Substitutions in a minibinder against a MarR family protein

Target, a MarR family protein or one domain of it: MTSGASEAFISDADLIFILFRARQSIYRLSEKEVAKHGVTLEQATVMRLLKAKNDISIDEICRIMIREHHTISSLIRRMSRKNLVTIKKGERGRIELALSDKGAEILERIEASRYREGFISMLNAKEKQQLAGYLKRITDTALQKAGKAEVRG

Starting binder, 88 residues: MKKKLTQKEVDKFWDKYNKPLFKLGEALEEYKKNKKSEKAKKEIIKYIEKAIKKIDKDFEKIDPKENPQLYDYLIIFKSQFNAMLSQV

Predicted starting complex, target first:
Amino acid sequence: MTSGASEAFISDADLIFILFRARQSIYRLSEKEVAKHGVTLEQATVMRLLKAKNDISIDEICRIMIREHHTISSLIRRMSRKNLVTIKKGERGRIELALSDKGAEILERIEASRYREGFISMLNAKEKQQLAGYLKRITDTALQKAGKAEVRG
Amino acid sequence: MKKKLTQKEVDKFWDKYNKPLFKLGEALEEYKKNKKSEKAKKEIIKYIEKAIKKIDKDFEKIDPKENPQLYDYLIIFKSQFNAMLSQV
Repeated sequence: MTSGASEAFISDADLIFILFRARQSIYRLSEKEVAKHGVTLEQATVMRLLKAKNDISIDEICRIMIREHHTISSLIRRMSRKNLVTIKKGERGRIELALSDKGAEILERIEASRYREGFISMLNAKEKQQLAGYLKRITDTALQKAGKAEVRG
Repeated sequence: MKKKLTQKEVDKFWDKYNKPLFKLGEALEEYKKNKKSEKAKKEIIKYIEKAIKKIDKDFEKIDPKENPQLYDYLIIFKSQFNAMLSQV
């Protein structure tokens, strides 16, 4: 039972759970749409990053996607087997990634489909801009704390 | 940039691209609702490409070893503008 006068307050834990539900529901909906093009949402995300920066490193992908190195490495190897990306060993053992022609074609179809159109249409432009700012502040703070903890979960 | 930026400077850099992203998003939504003119389409494409060129210039100025957070934001924003360009 909630107190009427004090229930304008929401705890951090309760708010975090609300954020989790929002993320999970939109992710699941997005995955369903992207799957129509024969790839997973994570694969499409890697392809978007490769298109944005041709010489993106695995470390950069890990930081942006907030995923462990072994997870991203495994994902990229699977994408190479599907001919979505090419993998080359560069100088000093550096891994060089590139978006294949097939990957680029699939990504263009996904993006041109506007597969997320309407997902957040209940918010107006000002509300979306404000929300983006809130989410950035939350993300930046969480990443800073994770970097200081030094402990892997 | 050769020196490590403060969080305030990172926030200012982020605003440099976030505001145009939402402005162009509004323009794209208006274009979709109205009769689609080639003039309106060309204007939207022009501004998206201008934002991408600005990001490409900033890639040249920012040392990713000194400012990895900022560099990551450039990649993210460019991916978003690329996606918008594909929707026009």

The site was mostly helical and rich in charged side chains. Binder helix 1 lay along the target's stretch from Ala125 to Gln144 and reached its Arg114 and Glu117. Binder helix 3 crossed the target's Arg48 to Ile64 region and ended beside its Glu108, Glu111 and Arg114.

All structures and binding effects here were predicted by computation, and none was measured. Each trial changed the binder and was compared with the reference, the best design up to that point.

Trial 1. Q87K replaced a glutamine near the end of helix 3 that rested against target Arg114 and shared a backbone hydrogen bond with it. Predicted affinity went down. The lysine only grazed Arg114, and binder residues 32, 79 and 86 each lost a contact. A positive charge beside the arginine may have unsettled this end of the interface.

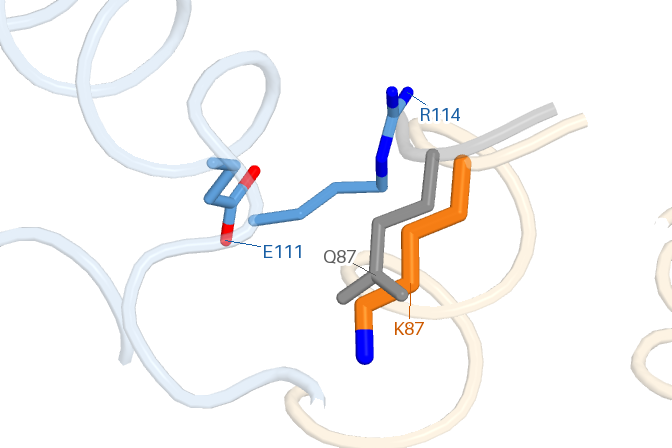
Q87K beside target Glu111 and Arg114, with the old side chain gray, the new one orange and target residues blue. Dashes in these pictures mark polar contacts in a single prediction; the discussion ignores those that don't recur across predictions.

Trial 2. W14S + Q87D changed the same glutamine and a helix 1 tryptophan that lay on target Ala132, Gly133 and Lys136. With both in place, the binder was expected to bind far worse. Asp87 kept the backbone hydrogen bond, but Ser14 hardly reached the target. Small alanine and glycine residues leave room for a broad ring, so losing that cover was a plausible cause, although neither substitution was tested alone.

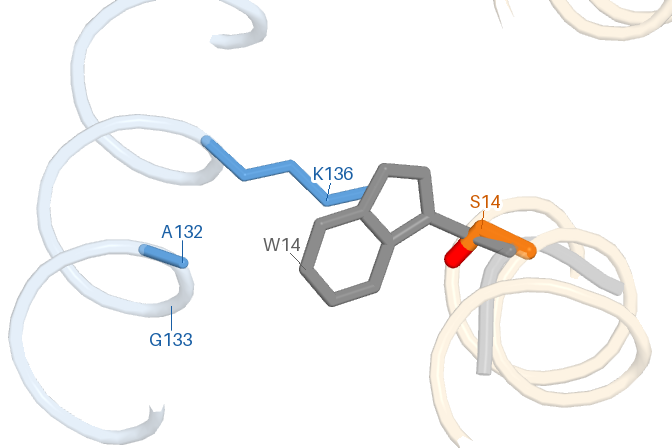
W14S with target Ala132, Gly133 and Lys136.

Trial 3. Y71E replaced a helix 3 tyrosine that leaned on target Lys53. The variant showed essentially no change in computed affinity. Glu71 formed a salt bridge with Lys53 but also approached the target's negative Glu60, so attraction and repulsion may have cancelled.

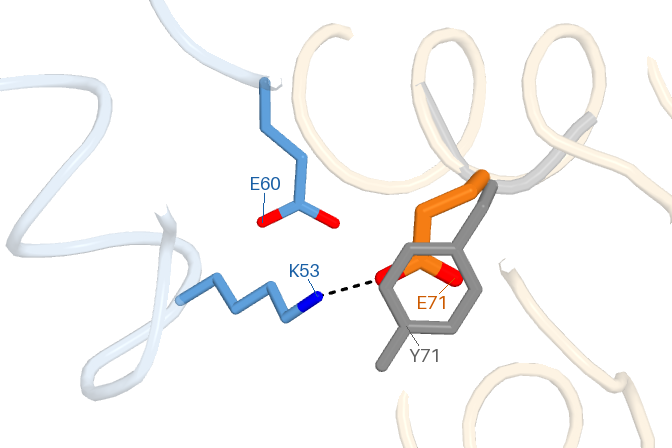
Y71E with target Lys53 and Glu60.

Trial 4. V88F enlarged the binder's last residue, a loop valine with no lasting target contact. Predicted affinity was compromised. The phenylalanine found no steady partner either, while binder Ser86 gave up its packing on target Glu111 and gained a hydrogen bond to target Lys51. These small shifts did not clearly explain the loss.

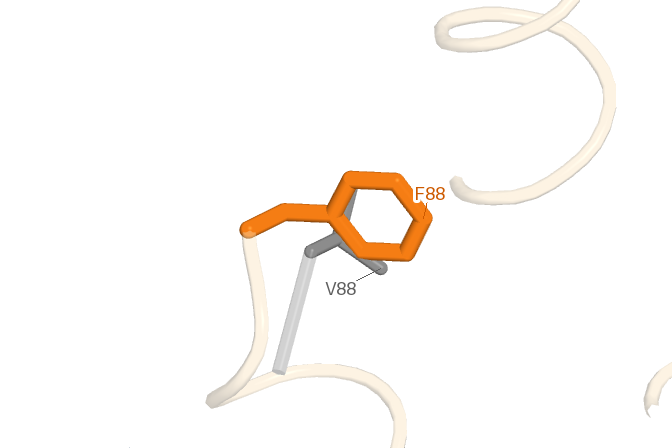
V88F, with no target residue near enough to be drawn.

Trial 5. K78N + A83G altered helix 3, where Lys78 lay against target Ala52 and hydrogen-bonded to its backbone, and Ala83 skimmed target Arg48 and Glu111. When these were introduced, the modelled complex was much weaker. Asn78 kept the hydrogen bond but lost the packing, and binder residues 79, 82 and 86 also lost contacts. Asparagine lacks lysine's long hydrocarbon stem and glycine can loosen a helix, but this trial could not separate those effects.

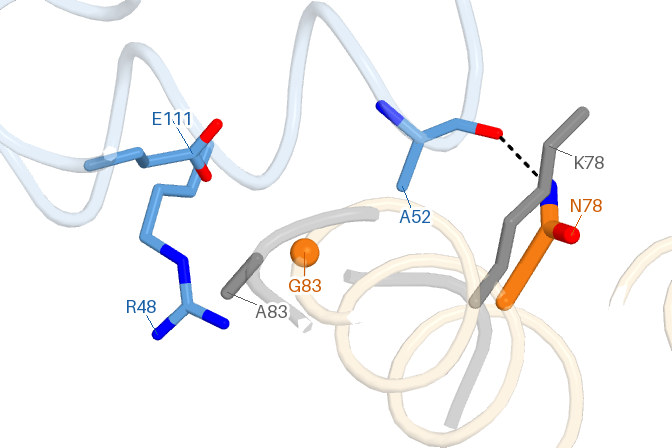
K78N + A83G with target Arg48, Ala52 and Glu111.

Trial 6. F22S + A83F changed that alanine and a helix 1 phenylalanine that covered target Lys128, Gln129 and Ala132. Computed affinity fell sharply. Ser22 only brushed Gln129, Phe83 made little contact, and binder Trp14 lost its packing on target Ala132 and Gly133. Helix 1 may have been poorly seated without a large nonpolar residue at 22, though Phe83 could have contributed.

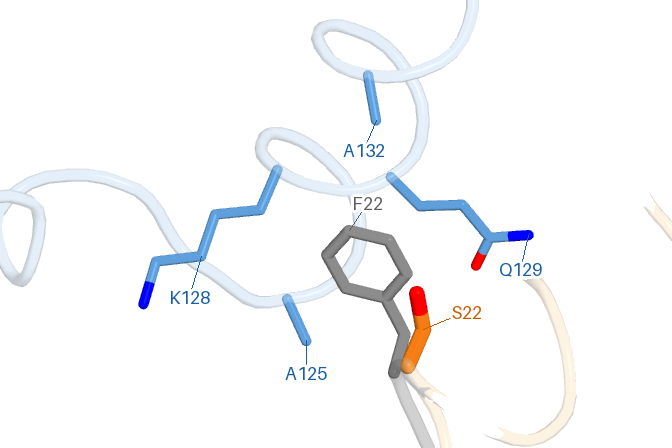
F22S with target Ala125, Lys128, Gln129 and Ala132.

Trial 7. I75V + S79A affected neighboring turns of helix 3, where Ile75 touched target Lys53, Ile56 and Ile64, and Ser79 touched target Arg48. This binder was predicted to bind better and became the reference. Val75 met target Leu49 and Ile64, while Ala79 stayed on Arg48. Binder Phe59 now reached target Lys53, and binder Tyr71 gained packing and a hydrogen bond with target Glu60. The smaller side chains perhaps let the surfaces settle together, and alanine also suits a helix, but the credit belonged to the pair.

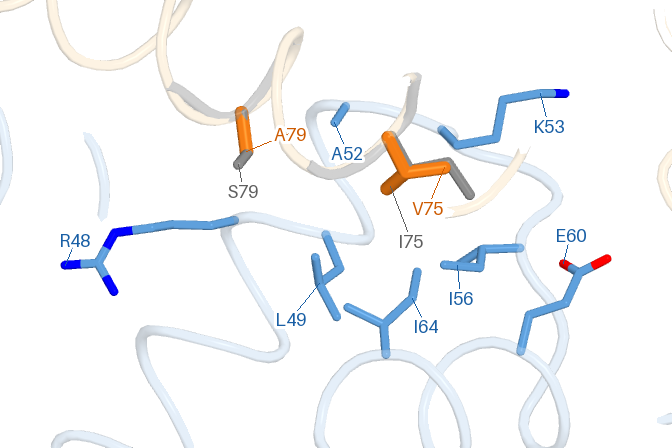
I75V + S79A with target Arg48, Leu49, Ala52, Lys53, Ile56, Glu60 and Ile64.

Trial 8. K19H replaced a helix 1 lysine in faint contact with target Gln129. Computed affinity stayed about level, and the substitution was not kept. His19 made a hydrogen bond to Gln129, which probably gained little over the bonds both groups could make with water.

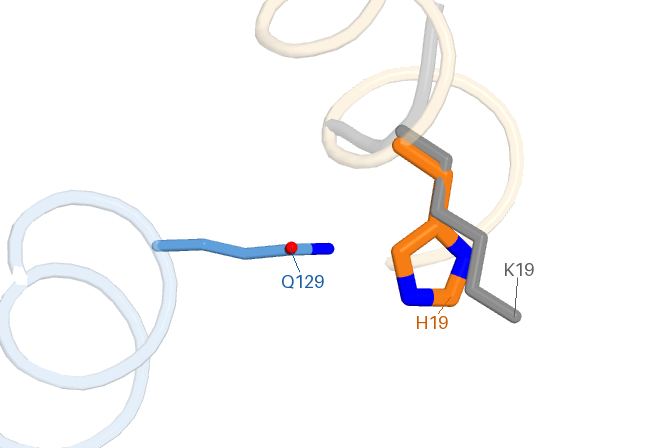
K19H with target Gln129.

Trial 9. V75L lengthened the valine that sat on target Leu49 and Ile64. Predicted affinity was severely compromised. Leu75 touched target Ala52, Lys53, Ile56 and Ile64, but no longer Leu49. The contacts that binder Phe59 and Tyr71 had gained in trial 7 disappeared, although Tyr71 now hydrogen-bonded to Lys53. Leucine branches farther from the backbone than valine or isoleucine and may have propped the surfaces apart, even while touching more residues.

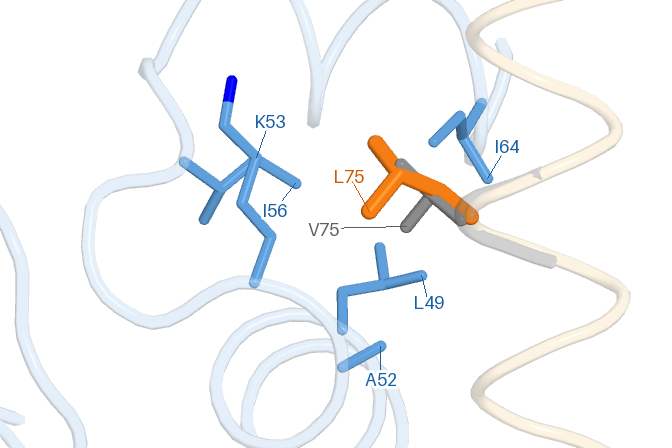
V75L with target Leu49, Ala52, Lys53, Ile56 and Ile64.

Trial 10. Q7K + K78F replaced a helix 1 glutamine, by then only just touching target Lys136 and Asp140, and the lysine on target Ala52. The pair gave a far weaker predicted complex. No reliable binding arrangement emerged, so new contacts could not be assigned. Phenylalanine cannot supply lysine's side-chain hydrogen bond, but whether that mattered more than the new charge at 7 remained unknown.

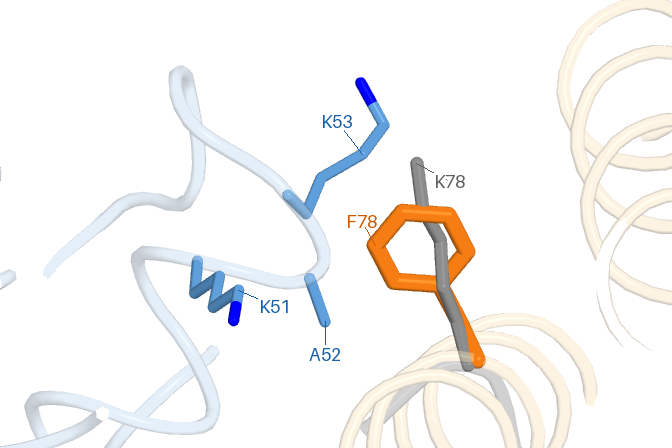
K78F, with the variant laid onto the earlier design's pose, beside target Lys51, Ala52 and Lys53.

Trial 11. Q87E changed the glutamine that rested on target Arg114 and shared a backbone hydrogen bond with it. Predicted affinity was roughly flat. Glu87 preserved both contacts but came near the target's negative Glu111, which may have offset any attraction to the arginine. Its tolerance hinted that W14S drove the loss in trial 2, though aspartate is shorter and the reference had changed.

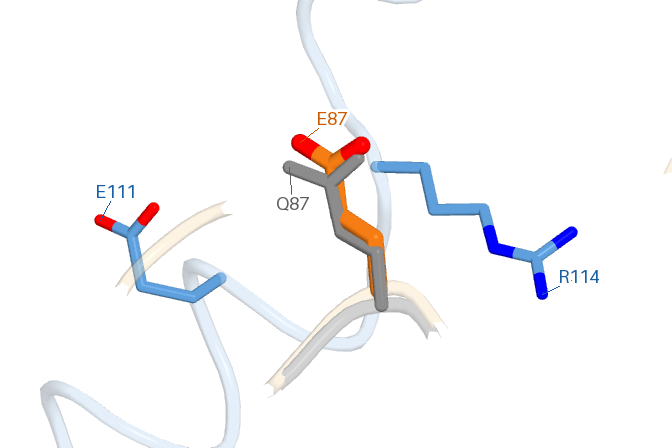
Q87E with target Glu111 and Arg114.

Trial 12. F59H replaced the helix 2 phenylalanine lying against target Lys53. With histidine there, the binder was expected to bind worse. His59 still touched Lys53, but binder Tyr71 lost its contacts with target Glu60. The smaller, more polar ring was probably a poorer partner for the lysine's hydrocarbon stem and for the surrounding packing.

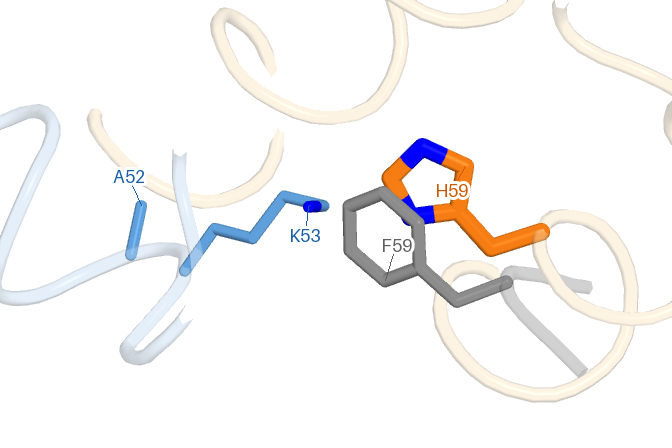
F59H with target Ala52 and Lys53.

Trial 13. E26V + D72A removed two acids. Binder Glu26 had touched target Ala125, while Asp72 had rested on target Arg63 and Ile64 and formed a salt bridge with the arginine. The variant showed no clear change in predicted affinity. Val26 scarcely reached Ala125, Ala72 kept only Ile64, and binder Val75 gained target Ile56. The salt bridge seemed dispensable, although compensation within the pair was possible.

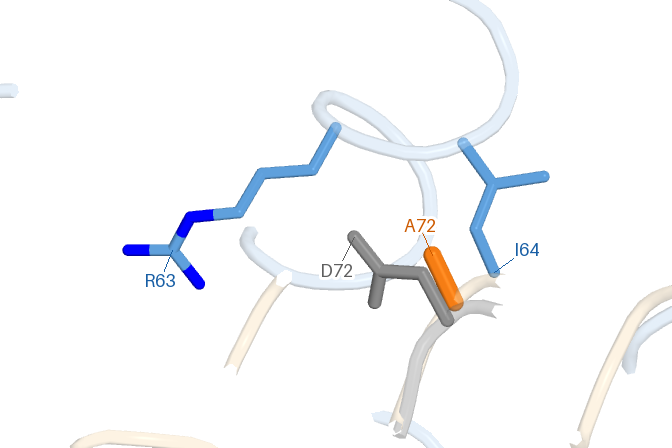
D72A with target Arg63 and Ile64.

Trial 14. A83G removed the methyl group that now sat against target Glu111. Computed affinity was essentially unaltered. Gly83 barely met Glu111, suggesting that this contact was worth little. That pointed to K78N as the likelier cause in trial 5, albeit on an earlier reference.

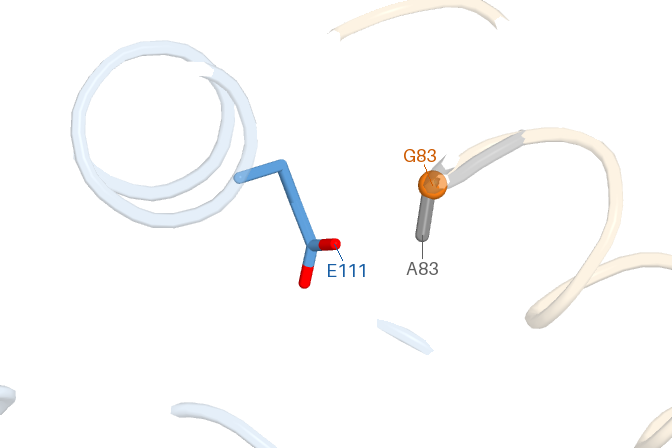
A83G with target Glu111.

Trial 15. F22L replaced the ring then lying on target Lys128 and Gln129. When leucine was introduced, the modelled complex was about as tight as before. Leu22 kept only the Gln129 contact. A sizeable nonpolar side chain apparently sufficed without being aromatic.

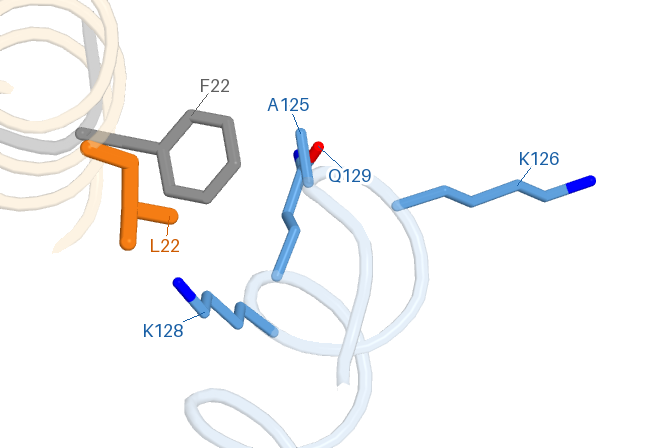
F22L with target Ala125, Lys126, Lys128 and Gln129.

Trial 16. Y71L replaced the tyrosine that touched target Lys53 and Glu60 and hydrogen-bonded to the latter. Predicted affinity held about steady. Leu71 rested on both residues without the hydrogen bond. That bond therefore seemed to add little, and its disappearance alone was unlikely to explain trials 9 and 12.

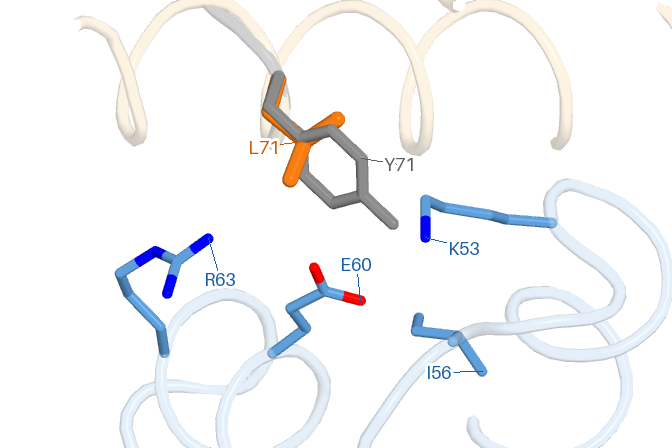
Y71L with target Lys53, Ile56, Glu60 and Arg63.

Trial 17. K32H replaced a helix 1 lysine that formed a salt bridge with target Glu117 but also pressed against the positive target Arg114. This binder was expected to bind better and became the reference. His32 lay against Arg114 and hydrogen-bonded to it, while the salt bridge and binder Gln87's backbone bond to Arg114 were lost. A largely neutral histidine probably removed enough repulsion, and paired well enough with the arginine, to outweigh those losses.

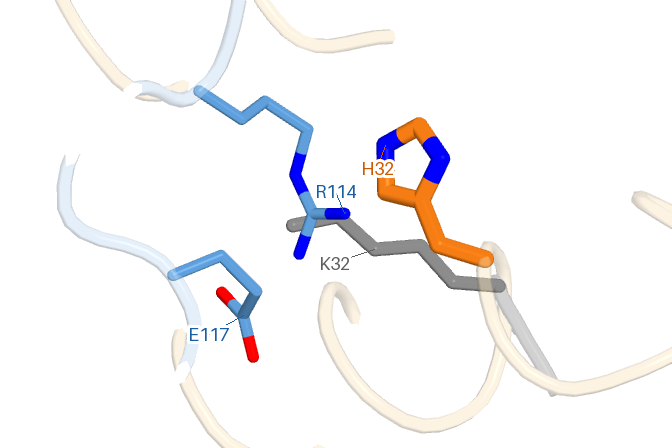
K32H with target Arg114 and Glu117.

Trial 18. L28F + K78R changed a helix 1 leucine that grazed target Arg114 and the lysine hydrogen-bonded to the backbone of target Ala52. The variant showed a loss in computed affinity. Phe28 remained marginal, and Arg78 kept the packing on Ala52 but not the hydrogen bond. Binder Glu29 gained a salt bridge with Arg114. Arginine's broad tip may have fitted less well than lysine's, although L28F could not be excluded as a cause.

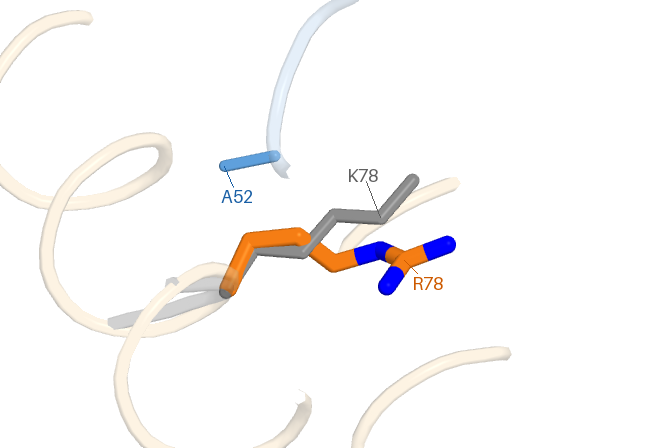
K78R with target Ala52.

The best design came from trial 17. It carried K32H + I75V + S79A and was predicted to bind far better than the starting binder.

Final binder: MKKKLTQKEVDKFWDKYNKPLFKLGEALEEYHKNKKSEKAKKEIIKYIEKAIKKIDKDFEKIDPKENPQLYDYLVIFKAQFNAMLSQV

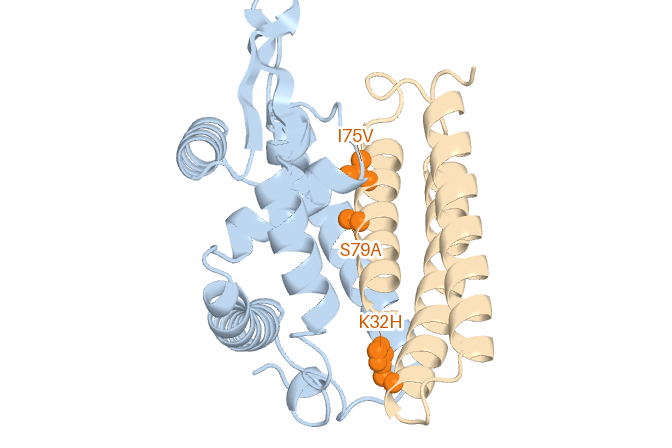
The whole final complex, with the target pale blue, the binder pale orange and the side chains that differ from the start as orange spheres.

On helix 1, the predictions favored large nonpolar side chains over the target's Lys128 to Lys136 stretch: tryptophan at binder position 14, and phenylalanine or leucine at 22. Serine at either fared badly, though only in paired substitutions. Beside target Arg114, they favored histidine at 32 and glutamine or glutamate at 87, and disfavored lysine at both.

On helix 3, they favored compact valine at 75 against target Ile64, together with alanine at 79 against target Arg48, and helix 2 was better with phenylalanine than histidine at 59 beside target Lys53. Lysine at 78 appeared worth keeping for both its packing and its hydrogen bond to target Ala52, since every replacement fared worse, though none was tested alone. Leucine at 75 and phenylalanine at 88 were best avoided. Binder positions 19, 26, 71, 72 and 83 tolerated some change, and a single added hydrogen bond or salt bridge did not guarantee higher predicted affinity.